Binder mutations against an abortive infection protein-like C-terminal domain-containing protein

The target was an abortive infection protein-like C-terminal domain-containing protein from Gammaproteobacteria.

Target sequence: MANDNNFRLGLSTKAIAETDTAVHLLEQKERLESAIQSRDPSLSIDLSKAFLESVFKTIISDRIEEPNLRKEFFPLFRDVKDSLRFSENDDVSDKISRLAGSVVNVTNELRNKYGAASHGGDGYHQNPLRMEELEFVLSSVDGLAAFLYRKHRETLEPEKHFRIQYDDYPEFNDWLDGQFDGFSMHLSQSRTLELTASLVLFERDPSAYREMLIQYSGTEEEDDDDE

Starting minibinder sequence: MIVEIEKIRIKNPRYLRIAKILLAVFIEDIEIIKDFSSEELSNIVDKLLNEGAKESRKIVNLKSGYKLEVKIKKISEDEYEIEIKIIE

Backbone model:
Amino acid sequence: MANDNNFRLGLSTKAIAETDTAVHLLEQKERLESAIQSRDPSLSIDLSKAFLESVFKTIISDRIEEPNLRKEFFPLFRDVKDSLRFSENDDVSDKISRLAGSVVNVTNELRNKYGAASHGGDGYHQNPLRMEELEFVLSSVDGLAAFLYRKHRETLEPEKHFRIQYDDYPEFNDWLDGQFDGFSMHLSQSRTLELTASLVLFERDPSAYREMLIQYSGTEEEDDDDE
Amino acid sequence: MIVEIEKIRIKNPRYLRIAKILLAVFIEDIEIIKDFSSEELSNIVDKLLNEGAKESRKIVNLKSGYKLEVKIKKISEDEYEIEIKIIE
Repeated sequence: MANDNNFRLGLSTKAIAETDTAVHLLEQKERLESAIQSRDPSLSIDLSKAFLESVFKTIISDRIEEPNLRKEFFPLFRDVKDSLRFSENDDVSDKISRLAGSVVNVTNELRNKYGAASHGGDGYHQNPLRMEELEFVLSSVDGLAAFLYRKHRETLEPEKHFRIQYDDYPEFNDWLDGQFDGFSMHLSQSRTLELTASLVLFERDPSAYREMLIQYSGTEEEDDDDE
Repeated sequence: MIVEIEKIRIKNPRYLRIAKILLAVFIEDIEIIKDFSSEELSNIVDKLLNEGAKESRKIVNLKSGYKLEVKIKKISEDEYEIEIKIIE
């Protein structure tokens, strides 16, 4: 026997496992499940927001021409709503949209107030966020992520094209090249200098490039400081 | 005699999958080893990493008569170097 927390993101796992193109979502989901199993509420809420952001960015990068993956959490969700139809019935769509919006807002507010970075300034009080209450929120996050991703796949056109442009993300490209230091290639017919990791990945596996970009964009947003 | 050589340093082990993709692209561009697959490379890398040694290697004799050497060197807890050599 282990002190195993049985909480799993089962709905999201099933929705994501049906495709080869969302490996980073499975990795994010597993990180979140690990935090939940360790009973760490602050890390769990941090990673639940990061997971939802990855889902939003995955959807908008498939549906929006020249997507802005640097947007904040709620504007990202708005782009998802604008590009993805929740129901064929307008009234049902409106009601589901309100529920989804509530989950997004609550997740954001809990993370901003009780996430690992936010509560470091109050040395006198324990973080009031308890795993019991958080598991309700996490179940809602699981349901929302699964719903959005399934709806996305059901309505995505079969010949979806990669919409991200290499030159739009110079800071990411430099960072990516640094993660794989020493890697270079030469084209046999090329007179140019070495091809770097970021360019090779973009040209030869654009889905993997997109996945790395989405992960990078989420990391950058977590460093947001107010005065 | 070394015909081709490539190195890649992985500064975060969570990016191993991406490193494998980059190395696969590299070996797929080399005509003299067309019968060696990226899946075989991935399996060799996984086996060498599971050995856990500070340095490990495997040499594969190719049907072309060339040899392919895969070497993994652990730089630190989180950092690895993978080297691929094609040897005549």

Nothing was measured experimentally; all structures and binding effects were computational predictions.

1. R9I/V25A changed the binder's first strand, where R9 lay against target D181 and paired with its backbone, and its first helix, where V25 touched target M185, V200 and R204. Predicted affinity improved over the starting design, and this mutant became the reference. I9 kept the D181 contacts, while A25 retained only R204. Binder K11 gained packing on target Q179, although binder F26 and D29 lost their respective packing on M185 and salt bridge to R204. The contacts did not readily explain the gain; isoleucine's preference for strands may have contributed.

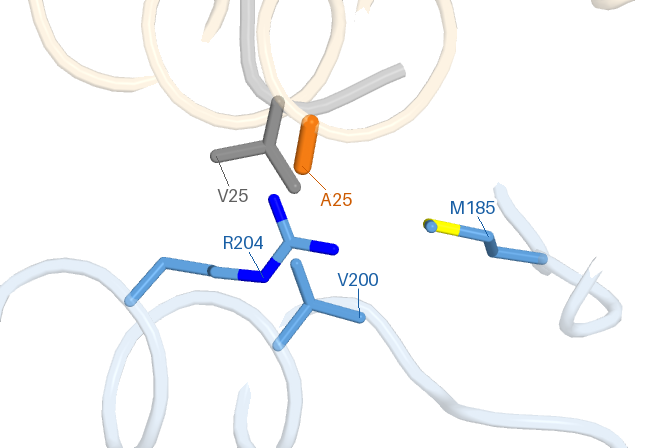
V25A beside target M185, V200 and R204, with the old side chain gray, the new one orange and target residues blue. Throughout, dashed lines are the polar contacts of just the one model drawn; the description keeps to bonds found in a majority of the models.

2. R17K/D29Y replaced an arginine that touched target V23 and formed a salt bridge with E211, and an aspartate that contacted target M185 and S188, hydrogen-bonding to the latter's backbone. Carrying both, the binder was impaired in predicted binding, and the reference stood. K17 lost the bridge and only grazed V23, while Y29 kept just M185. Lysine's shorter reach may have mattered, although the tyrosine could have shared the blame.

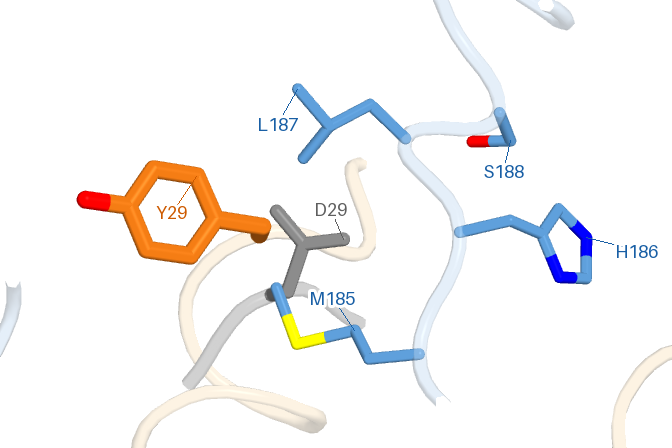
D29Y beside target M185, H186, L187 and S188.

3. E6T/K7M altered the strand where E6 rested on target F183 and hydrogen-bonded to the S184 backbone, and K7 brushed target G182 and F183. Predicted affinity came out flat, and the reference was kept. T6 preserved the hydrogen bond but lost the packing, while M7 paired backbones with F183. Gain and loss may have offset each other.

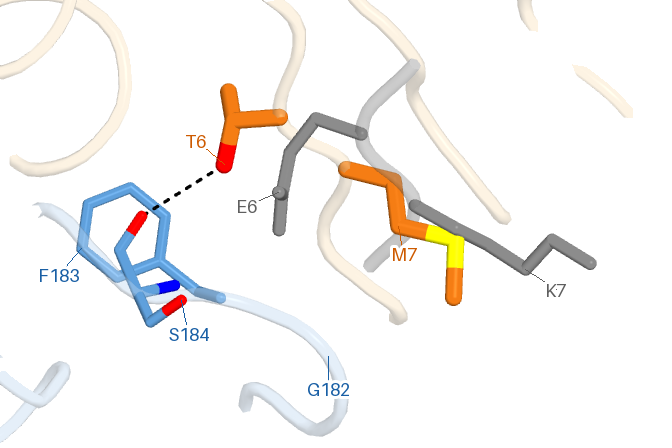
E6T/K7M beside target G182, F183 and S184.

4. A25V/D29S changed the alanine against target R204 and the aspartate against target M185 and S188. Relative to the reference, modelled binding persisted about unchanged, and neither mutation was adopted. V25 regained target M185 and V200, whereas S29 lost the S188 hydrogen bond and scarcely reached M185. Either the effects cancelled or neither substitution mattered much.

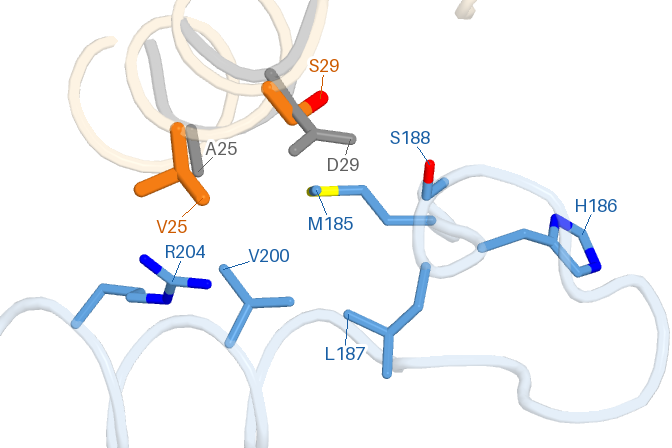
A25V/D29S near target M185, S188, V200 and R204.

5. E6Q/I8M replaced the glutamate contacting target F183 and S184 and the isoleucine lying on target F180 and F183. The prediction was for a better binder, which became the new reference. Both residues kept their partners, while binder I10 gained packing on F180 and binder I9 eased off target D181, keeping its backbone bond. Flexible methionine may have fitted the aromatic rings better, or neutral glutamine may have suited their nonpolar surroundings; neither effect was isolated.

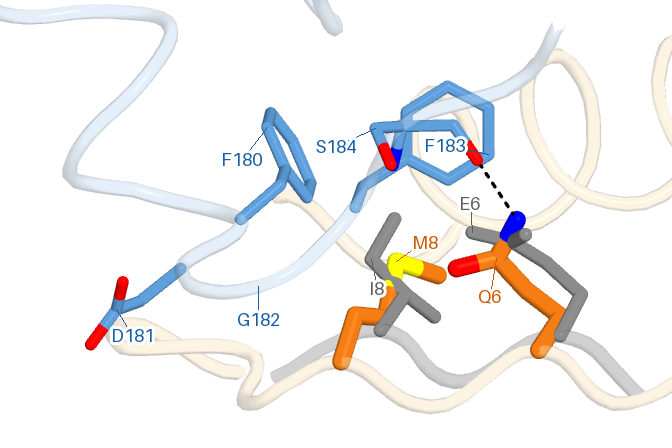
E6Q/I8M along target F180 to S184.

6. Q6G/D29N removed the glutamine side chain that met target F183 and S184, and neutralized the aspartate that met target M185 and S188. The pair tended to worsen computed binding and was dropped. Both positions lost their hydrogen bonds and kept only glancing contacts, although binder I5 and K7 gained backbone bonds to target H186 and S184. Glycine may also have loosened the strand.

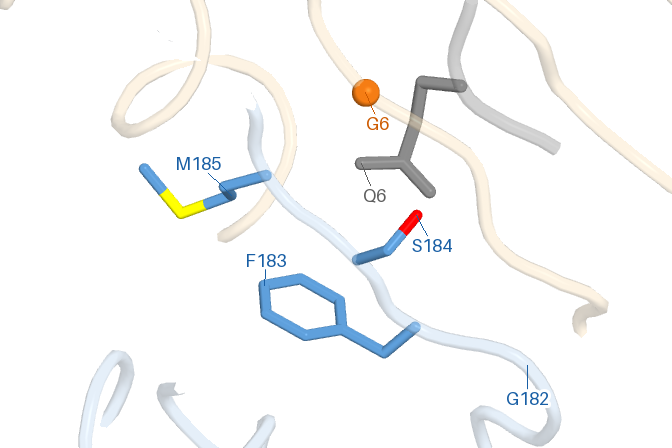
Q6G beside target G182, F183, S184 and M185.

7. I9R/L22S restored arginine where the binder's backbone paired with target D181, and replaced the leucine seated among target F180, F183, A197 and V200. Predicted affinity fell sharply, and the reference stayed. The binder could not be placed reliably, so no new contacts could be read. Since the starting interface had accommodated R9, the likelier cause was a small, polar serine in a hydrophobic pocket.

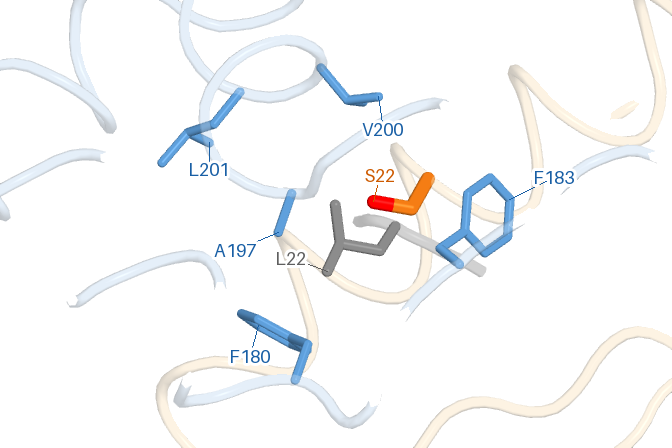
L22S with target F180, F183, A197, V200 and L201.

8. A24H/F26W enlarged helix residues that only skimmed target R204 and M185, respectively. With these mutations the binder was essentially unchanged in predicted binding, and they were set aside. H24 made no lasting contact, while W26 settled against target F183 and M185. This edge apparently had room for a larger ring without rewarding it.

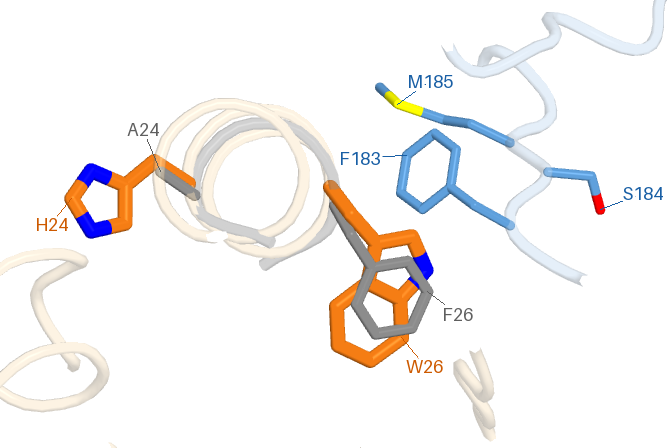
A24H/F26W with target F183, S184 and M185.

9. R14N/I18W replaced an arginine salt-bridged to target E27 and an isoleucine nestled against target F180, L201 and M212. The affinity prediction registered no clear change, so the reference held. N14 lost the bridge, while W18 kept the isoleucine's partners and added packing and a hydrogen bond to the backbone at target A208. The tryptophan may have compensated for the lost charge pair.

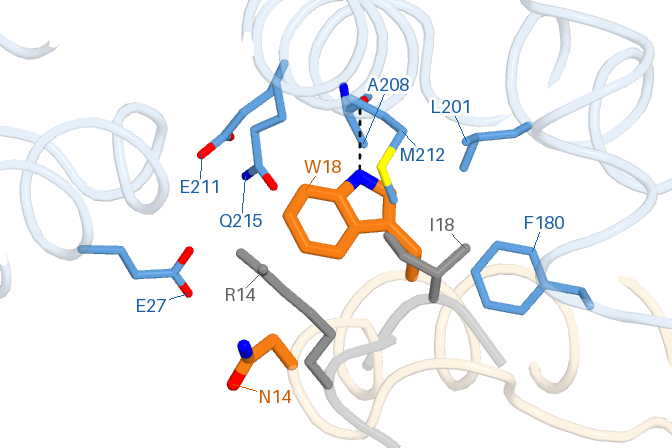
R14N/I18W near target E27, F180, L201, A208 and M212.

10. M8Y/F26M changed the methionine on target F180 and F183 and the phenylalanine at the fringe of target M185. Relative to the reference, predicted binding deteriorated greatly, and the mutant was discarded. Y8 still touched both rings and added target G182, while M26 remained marginal, so the contacts did not explain the drop. A rigid tyrosine may have strained the strand pairing, or losing F26 may have weakened the binder's own packing.

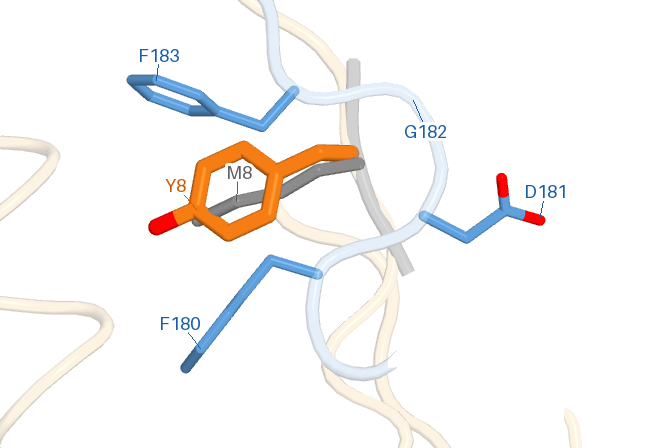
M8Y beside target F180, D181, G182 and F183.

11. K11E/L22F reversed the charge of a loop residue that touched target Q179 and paired with its backbone, and enlarged the leucine among target F180, F183, A197 and V200. The result was a far poorer predicted binder, which was not kept. No reliable bound arrangement emerged. Phenylalanine may have overfilled the pocket, and glutamate may have been repelled by nearby target D181.

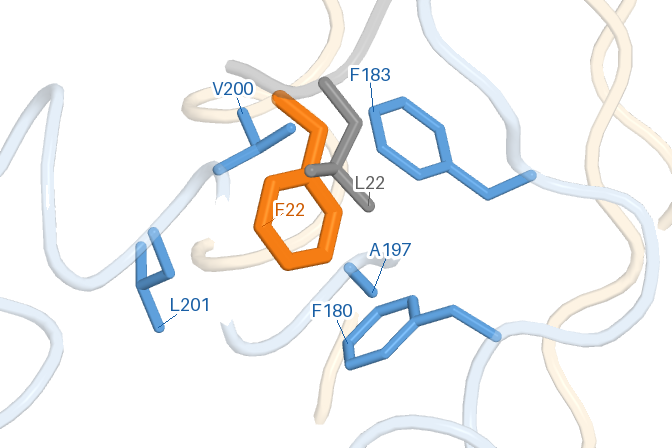
L22F with target F180, F183, A197, V200 and L201.

12. A24R/I27V changed an alanine that grazed target R204 and an isoleucine with no persistent target contact. The pair tended to leave modelled binding alone, and the reference remained. Neither new residue engaged the target steadily, which probably explained the indifference.

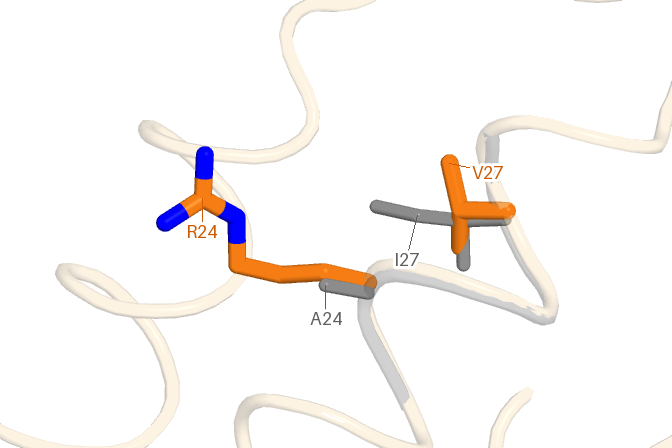
A24R/I27V, with no target residue near enough to be drawn.

13. I21K/F26I replaced the isoleucine against target L201 and D205 and the phenylalanine that brushed target M185. Expected affinity was reduced, and the pair was rejected. K21 formed a salt bridge with D205 and reached target A208 but left L201. I26 contacted target F183 and M185, while binder I10 lost target F180. The new bridge may not have repaid the lost hydrophobic packing, though removal of the F26 ring was again a possible cause.

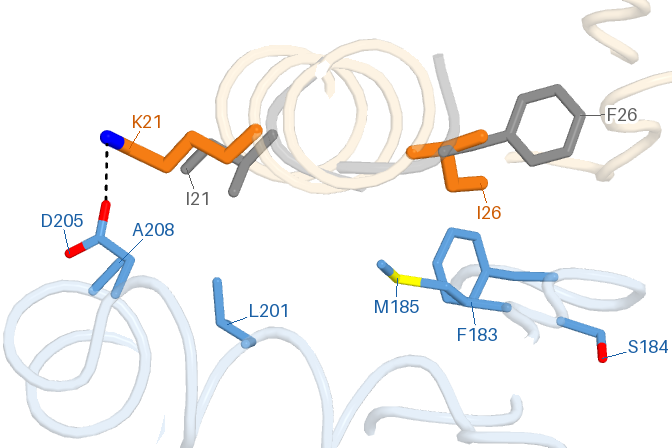
I21K/F26I near target F183, M185, L201, D205 and A208.

14. I10V/L22I trimmed a residue on target F180 and reshaped the one among target F180, F183, A197 and V200. Carrying these, the binder roughly matched the reference in predicted binding and did not replace it. Both residues kept their partners, I22 added target L201, and binder L23 reached F183. The pocket seemed to accept a different branching pattern when size and hydrophobicity were preserved.

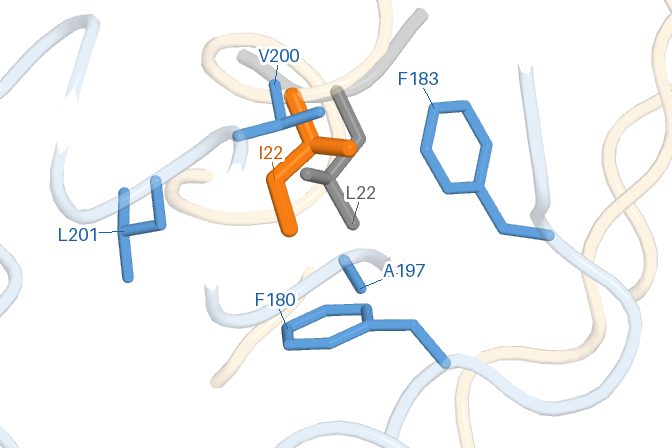
L22I with target F180, F183, A197, V200 and L201.

15. A25P/E28M changed helix residues that held target R204, the alanine by packing and the glutamate by a salt bridge. The affinity prediction came out far lower, and the reference was retained. The binder shifted on the target, P25 lost steady contact, and M28 lay against target M185 and L187. Binder Q6 also lost its hydrogen bond to target S184. Proline probably distorted the helix, and the missing salt bridge may have added to the damage.

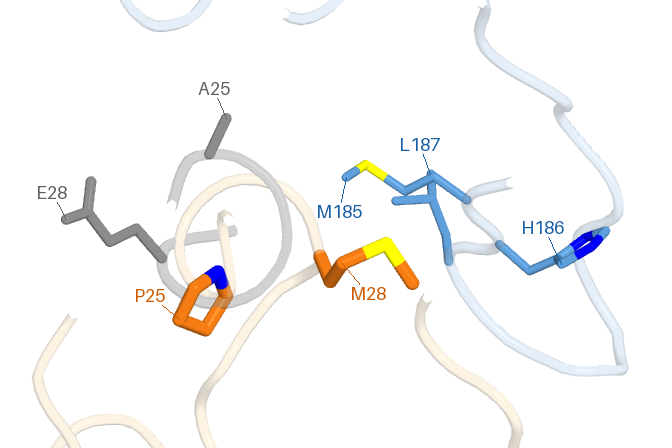
A25P/E28M near target M185, H186 and L187, with the old binder overlaid on the new pose.

The best design overall was mutant 5, which carried E6Q/I8M/R9I/V25A and was predicted to bind far better than the start, with a confidently modelled interface.

Final sequence: MIVEIQKMIIKNPRYLRIAKILLAAFIEDIEIIKDFSSEELSNIVDKLLNEGAKESRKIVNLKSGYKLEVKIKKISEDEYEIEIKIIE

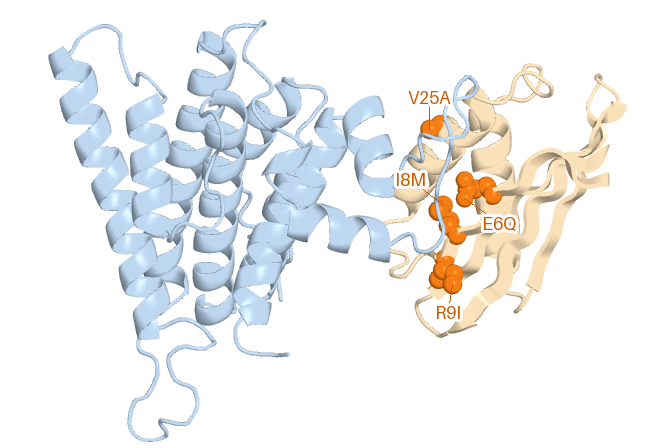
The whole final complex, with the target pale blue, the binder pale orange and side chains that differ from the start as orange spheres.

The predictions favored a binder that covered target F180 and F183 with hydrophobic side chains while pairing its backbone, at positions 9 and 11, with target D181 and Q179. On the binder's strand, the preferred combination was Q6, M8 and I9, with isoleucine or valine at 10. Position 22 appeared to need a medium aliphatic residue, leucine or isoleucine, and binder Y15, I18 and I21 extended the nonpolar surface toward target W175, M212 and L201. Around it, binder R14, R17 and E28 formed salt bridges with target E27, E211 and R204, although the first was given up without net cost alongside I18W. Binder positions 24 and 27 appeared tolerant, and alanine or valine fitted at 25.

The predictions disfavored mutants with serine or phenylalanine at binder position 22, tyrosine at 8, glycine at 6, lysine at 21, a nonaromatic residue at 26 or proline at 25, as well as those that made position 11 acidic or broke the bridges to target E211 or R204. Each of these warnings rested on paired mutations, so individual blame remained an inference.